# Reshaping a nanobody interface against a bacterial DUF6922 domain-containing protein

Target, a bacterial DUF6922 domain-containing protein: MEQSDNMVSNFIEKFSPHLFWDTDRSKLDWTKHRSYIVERVLEYGLFSDWQLLRSRLSVTEIAKLAKQFRQLDTKTLAFISAISNTPKEEFRCYNTKQSNQPHWNF

Starting nanobody: EVQLVESGGGLVQAGESLRLSCAASGSISNVEAVGWYRQPPGKQREGVAAIYSRGRTQYAESVKGRFAISKANAKNTVYLQMNSLRPEDTAVYYCKVYLGGSEYWGQGTQVTVSS

Modelled complex:
């Protein structure tokens, strides 16, 4: 059986289960839900979850996805901005924080 | 390995408040997350709220602004304060602990909100 990049058997199942407390983890797909998974790892992941994410994506690729997130915690934004050498102003969530809108949506 | 016991459920009128408790058999200071879930009559269990190891919280949209999750590590207890209760909040409420990659569930407590 030929594997795709997103089907490296049980890849999503290797992430900490608390990341996906509000959804059915068995229905997540690495290609289809990549941005969602990246967001959860950045916001709530353990170091091991970050290492697992980095085994598939470069810091540059992670930052490219994170630029589109509407909301990120201040510490998370600082982290991804610093390690990717990407100014905070390039992230969509930075503009949201400059407005008086809440950080979090369930 | 972790045993969880929910309490604080009961019958209340719409608009009233309840506080649910989830007592753990061991330390919860280093758990990855604790969640509250509920199963309304005839429906599937759904997530309600979560509190992560560093204290950040998330809520289902249907309860945001009305419910508050908190954790008292010294008492090995997690709470769910439920304000402005509605009949649609009627459900069996369960707590769940994420620890060491495993998931542990409580037995549940019934909350019934009459109109």
């Amino acid at each position: 059986m030929e594997q795709s990049d997103n089907m490296v058997s049980n890849f999503i199942e290797k992430f900490s289960p608390h990341l996906f407390w509000d959804t059915d983890r068995s229905k997540l797909d690495w290609t289809k839900h990549r941005s969602y998974i990246v967001e959860r790892v950045l916001e709530y992941g353990l170091f091991s979850d970050w290492q697992l994410l980095r085994s598939r994506l470069s810091v540059t690729e992670i930052a490219k996805l994170a630029k589109q997130f509407r909301q990120l915690d201040t510490k998370t934004l600082a982290f991804i901005s610093a390690i990717s050498n990407t100014p905070k102003e390039e992230f969509r969530c930075y503009n949201t924080k400059q407005s008086n809108q809440p950080h979090w949506n369930f | 390995e972790v045993q969880l016991v929910e309490s604080g459920g009961g019958l209340v009128q719409a608009g009233e408040s309840l506080r649910l408790s989830c007592a753990a058999s061991g330390s919860i200071s280093n758990v990855e997350a604790v969640g509250w879930y509920r199963q309304p009559p005839g429906k599937q269990r759904e997530g309600v709220a979560a509190i992560y190891s560093r204290g950040r919280t998330q809520y289902a949209e249907s309860v945001k602004g009305r419910f508050a999750i908190s954790k008292a590590n010294a008492k090995n207890t997690v709470y769910l304060q439920m304000n402005s209760l509605r009949p649609e909040d009627t459900a069996v409420y369960y707590c769940k602990v994420y620890l060491g990659g495993s998931e542990y569930w409580g037995q549940g407590t019934q909350v019934t909100v009459s109109s």

The site comprises target P17, H18, E43 and Y44 in helices, and W21, L46 and D73 in loops. Nanobody Y37, A50, Y52, Q58 and Y98 gather around target W21. Nanobody E32 and A33 meet target H18, nanobody E103 rests on target P17, and nanobody R56 reaches target E43, Y44 and D73. Numbering is sequential along each chain and follows no antibody scheme.

Every structure and every statement about binding here comes from computation, not from experiment. Each variant mutates the working design, which is the highest-ranking nanobody so far.

## CDR3 and the CDR1–CDR2 edge

Y98L, in CDR3, is predicted to be strongly deleterious. The tyrosine lies against target P17, H18 and W21, whereas the leucine variant cannot be placed reliably on the target. Proline, histidine and tryptophan all offer ring surfaces, which a flat aromatic side chain probably covers better than a branched one.

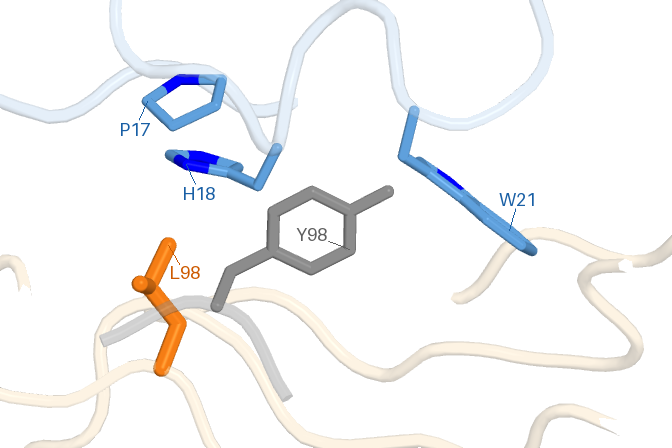
Y98L beside target P17, H18 and W21, with the old side chain in gray, the new one in orange and target residues in blue. Dashes in these pictures mark polar contacts in a single prediction; only those that persist from model to model count as bonds in the text.

Y98A/E103Q ranks far lower than the starting design. Alanine removes the ring at 98, glutamine neutralizes the CDR3 side chain touching target P17, and no dependable binding mode emerges. Losing the ring is a plausible cause, although the paired mutations cannot be judged separately.

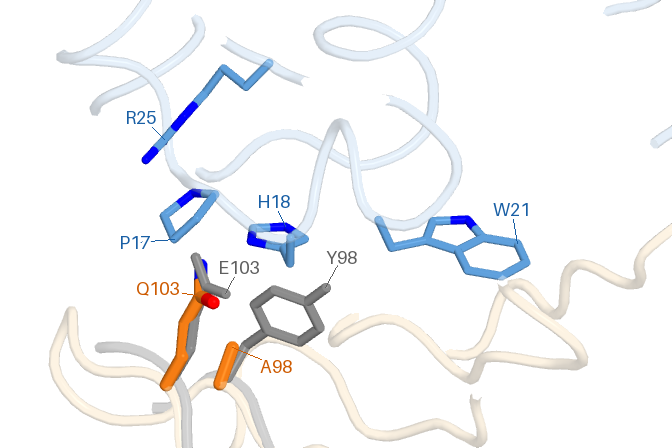
Y98A/E103Q laid onto the earlier design's pose, with target P17, H18, W21 and R25.

With E32D/S53R, predicted affinity increases. In CDR1, the shorter aspartate keeps the negative charge and the contacts with target H18 and L46. In CDR2, serine makes no lasting contact, while arginine just grazes target L46. These small differences do not explain the gain or show which mutation supplies it. Both enter the working design.

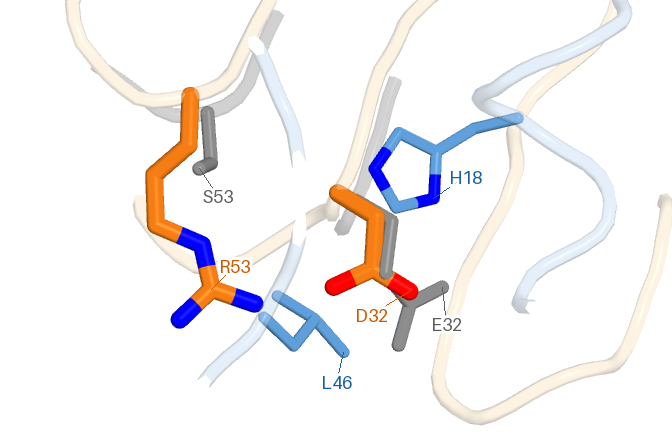
E32D/S53R near target H18 and L46.

## CDR2 and CDR3 around the target's rings

Y52L/Q58R, both in CDR2, is predicted to be neutral. Y52 touches target H18 and Y44 and hydrogen-bonds to W21; leucine gives up that bond and lies against W21 and Y44. Q58 contacts and hydrogen-bonds to target W21 and Y44; arginine loses the bond to W21 but adds a salt bridge to target E43.

Nearby, nanobody R53 gains contact with target Y44 and nanobody R54 pairs with target D73, while nanobody R56 loses packing against target E43 and Y44. Gains and losses may cancel, and the working design stays as it is.

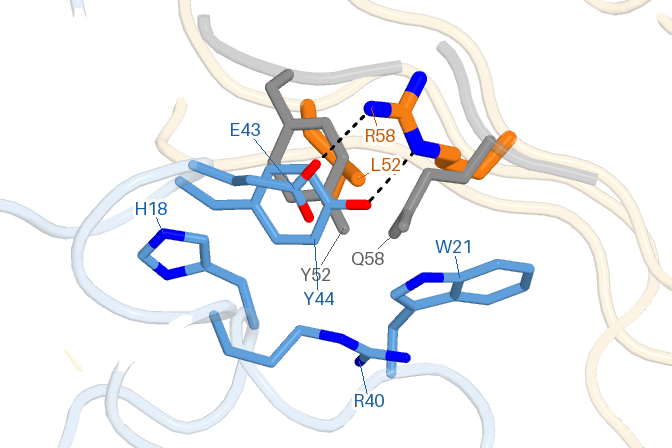
Y52L/Q58R among target H18, W21, R40, E43 and Y44.

Y59M/Y98R is predicted to be very harmful. Y59, in CDR2, only brushes target W21, but Y98 covers target P17, H18 and W21, and the variant has no trustworthy bound arrangement. A flexible, charged arginine may suit those rings poorly, though a contribution from methionine cannot be excluded.

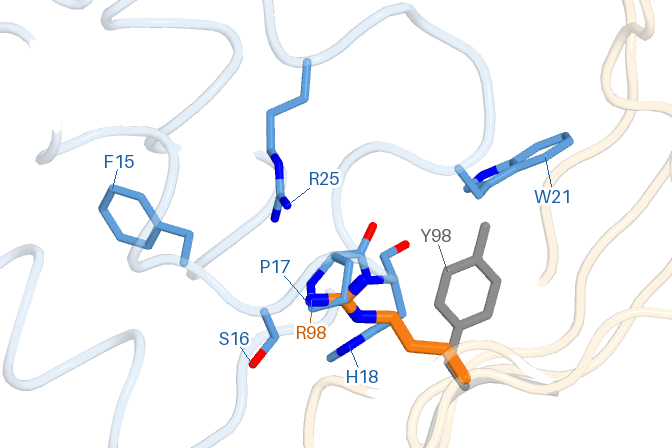
Y98R laid onto the earlier design's pose, with target residues including P17, H18 and W21.

Q58R alone ranks lower than the working design. Arginine keeps glutamine's packing against target W21 and Y44 and its hydrogen bond to Y44, but not the one to W21. It forms a salt bridge with target E39 while approaching the positive target R40, and nanobody Y52 gains packing against W21. Repulsion may outweigh the gains: in the neutral Y52L/Q58R variant, the same arginine pairs with target E43 without that close approach.

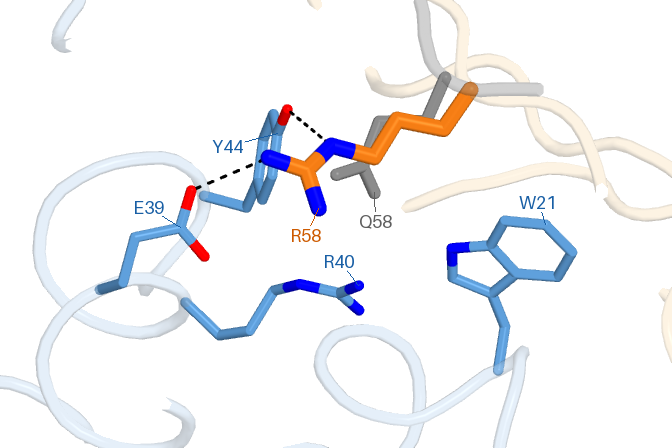
Q58R beside target W21, E39, R40 and Y44.

Predicted affinity decreases sharply with E103P. Glutamate rests against target P17, and the proline variant yields no convincing complex. Proline restricts the backbone and removes an amide hydrogen, so the cost may come from distorting CDR3 as well as from replacing a contact residue.

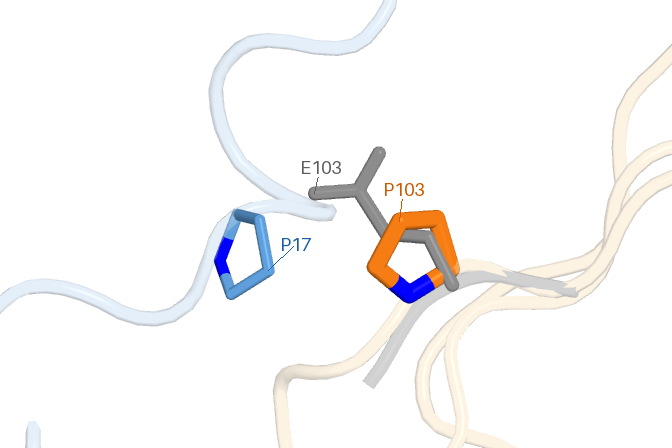
E103P laid onto the earlier design's pose, next to target P17.

R56H/E103L is predicted to be severely damaging. R56, in CDR2, forms salt bridges with target E43 and D73 and hydrogen-bonds to Y44 and the E43 backbone. Histidine is shorter and mostly uncharged, so it is unlikely to replace that network. Leucine also changes the residue against target P17, and without a reliable complex the two effects remain entangled.

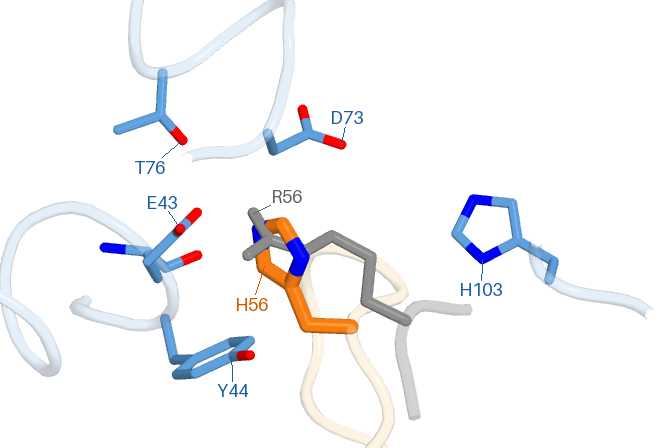
R56H laid onto the earlier design's pose, with target residues including E43, Y44 and D73.

A33P/Y52D ranks far lower. A33, in CDR1, sits against target H18, while Y52 spans target H18, W21 and Y44. The variant's placement is too uncertain to assign new contacts. Proline could strain the loop, aspartate could bury a charge among aromatic rings, or both could contribute.

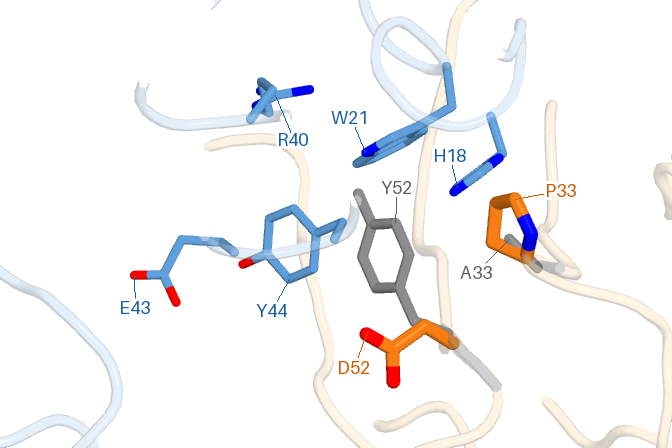
A33P/Y52D laid onto the earlier design's pose, with target H18, W21, R40, E43 and Y44.

Y98F is predicted to be beneficial and joins the working design. Phenylalanine contacts target P17, H18 and W21 just as tyrosine does, and lacks only the hydroxyl. That group makes no hydrogen bond to the target, so removing it may spare the cost of burying a polar atom. Together with the leucine, alanine and arginine variants, this suggests that the aromatic ring is the useful part of position 98.

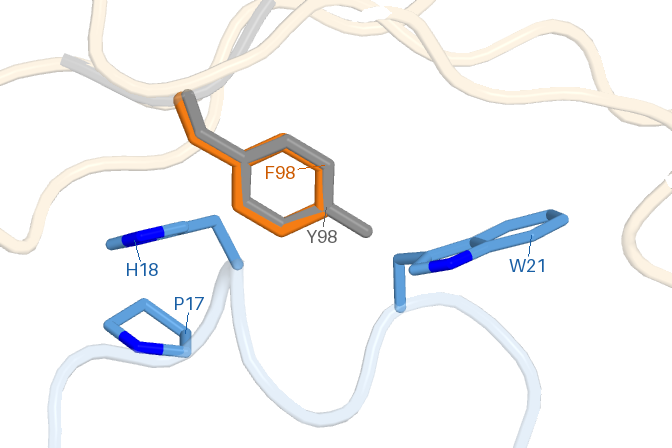
Y98F against target P17, H18 and W21.

## CDR1 and CDR2 at target H18

With Y52G, predicted affinity decreases. Glycine makes no lasting contact, giving up tyrosine's packing against target H18 and Y44 and its hydrogen bond to W21. Nanobody E103 also loses contact with target P17, although nanobody R54 gains a hydrogen bond to the target E43 backbone. Position 52 appears to need bulk, which leucine still provides in the earlier neutral pair.

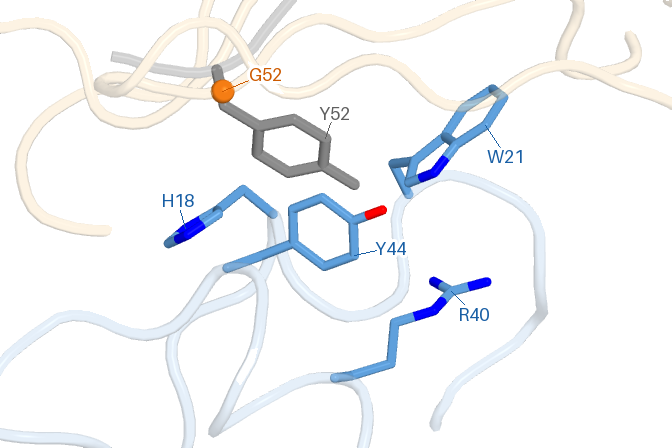
Y52G among target H18, W21, R40 and Y44.

D32S is predicted to be deleterious. Aspartate and serine both touch target H18, so the contacts do not account for the difference. A negative charge may be useful near the histidine, but that remains a guess.

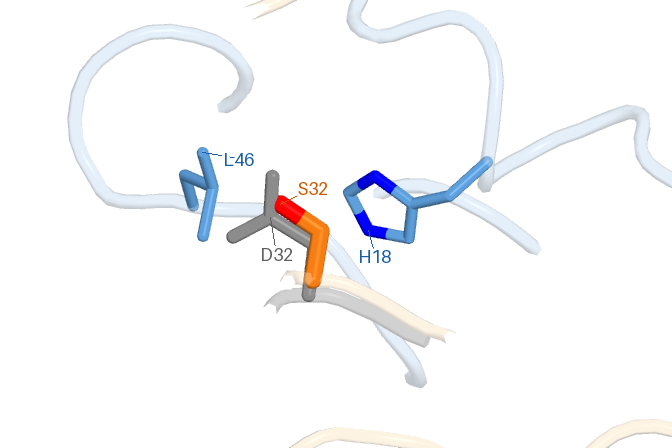
D32S near target H18 and L46.

A33V ranks far below the working design. Alanine's methyl group fits against target H18, whereas the valine variant finds no well-defined position on the target. Valine is only modestly larger, but it branches close to the backbone, suggesting that this spot has little spare room.

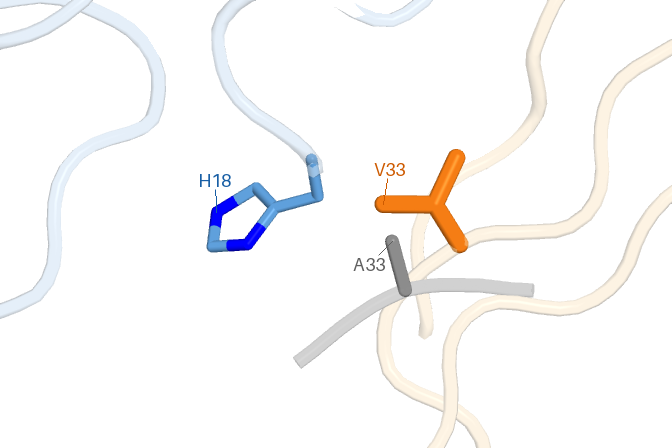
A33V beside target H18.

## CDR1 and the CDR2 face toward target Y44

D32Y/R56P is predicted to be highly damaging. A bulky ring replaces the aspartate at target H18, and proline replaces the arginine that pairs with target E43, hydrogen-bonds to Y44 and touches D73. No credible complex results. Crowding, lost charge pairing and a constrained CDR2 backbone are all possible causes.

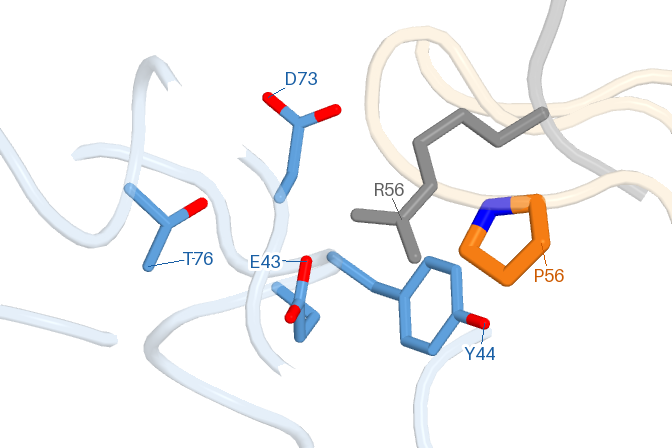
R56P near target E43, Y44, D73 and T76.

Predicted affinity decreases steeply with D32T/R56S. Threonine retains the contact with target H18 and adds L46, but serine merely skims target Y44, losing arginine's salt bridge, hydrogen bond and contact with target D73. The contacts point toward position 56 as the larger loss, although no variant changes it alone.

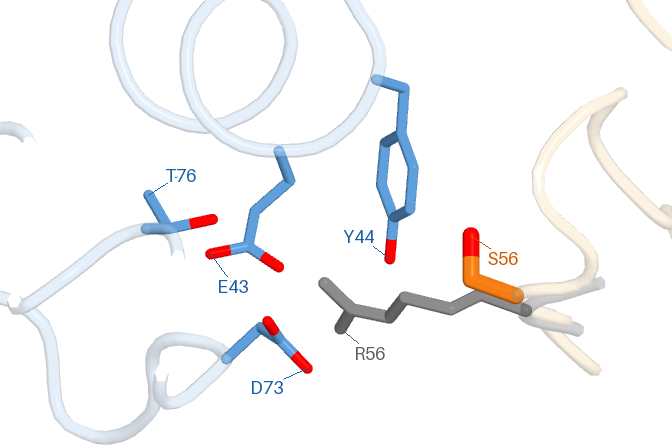
R56S near target E43, Y44, D73 and T76.

Q58Y is predicted to be tolerated, with no clear gain. Tyrosine keeps the packing against target W21 and Y44, adds target R40, and hydrogen-bonds to Y44 instead of W21.

Its neighbors adjust too. Nanobody Y52 trades its hydrogen bond to target W21 for packing there and a bond to the H18 backbone. Nanobody R54 gains a salt bridge with target D73, while nanobody R56 loses its hydrogen bond to target Y44. The rearrangement seems to be an even exchange, and the working design keeps Q58.

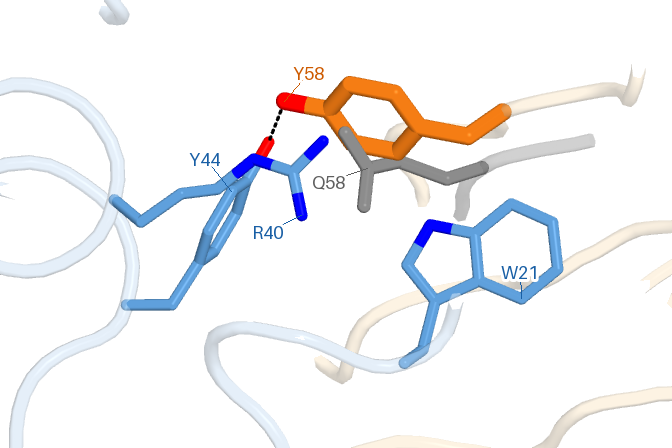
Q58Y beside target W21, R40 and Y44.

D32S/Y59D ranks about level with the working design and is not carried forward. Serine preserves the contact with target H18, aspartate at 59 loses tyrosine's faint touch on target W21, and nanobody R56 gains a hydrogen bond to the target E43 backbone. Because D32S alone is predicted to be harmful, Y59D appears to compensate, perhaps by shifting CDR2.

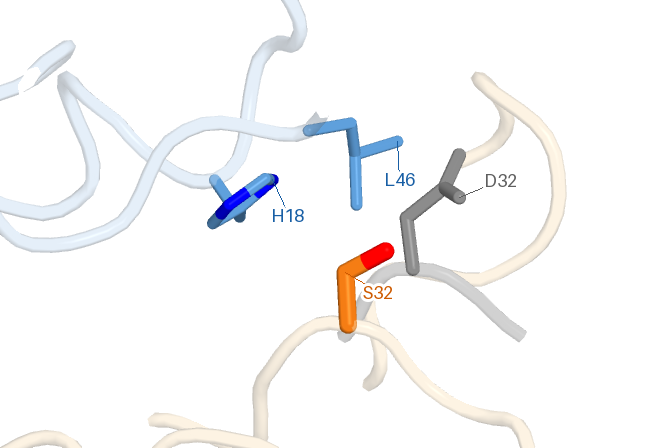
D32S near target H18 and L46.

## The whole interface

The best design carries E32D/S53R/Y98F and ranks far higher than the starting nanobody, with moderate confidence in its modelled interface.

Final nanobody: EVQLVESGGGLVQAGESLRLSCAASGSISNVDAVGWYRQPPGKQREGVAAIYRRGRTQYAESVKGRFAISKANAKNTVYLQMNSLRPEDTAVYYCKVFLGGSEYWGQGTQVTVSS

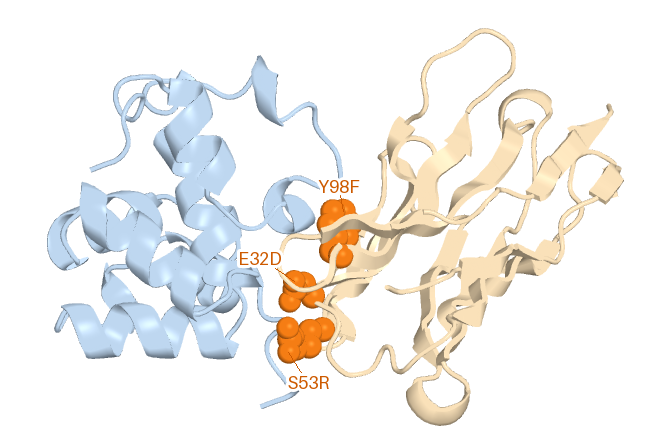
The final complex, with the target in pale blue, the nanobody in pale orange and the E32D/S53R/Y98F side chains as orange spheres.

The predictions favor an aromatic ring at nanobody position 98, preferably phenylalanine, against target P17, H18 and W21. They also favor a small alanine at 33, bulk at 52 and, on the evidence of paired mutations, a long, positive arginine at 56 facing target E43 and D73. D32 and R53 are favored as a pair. Glutamine or tyrosine serves at 58, while framework Y37 and CDR2 A50 contact target W21 but remain untested.

The changes predicted to be worth avoiding are a nonaromatic residue at 98, valine at 33, glycine at 52, proline at 103, and either D32S or Q58R alone. Shortening R56, or placing proline at 33 or aspartate at 52, also looks risky, though each appears only alongside another mutation.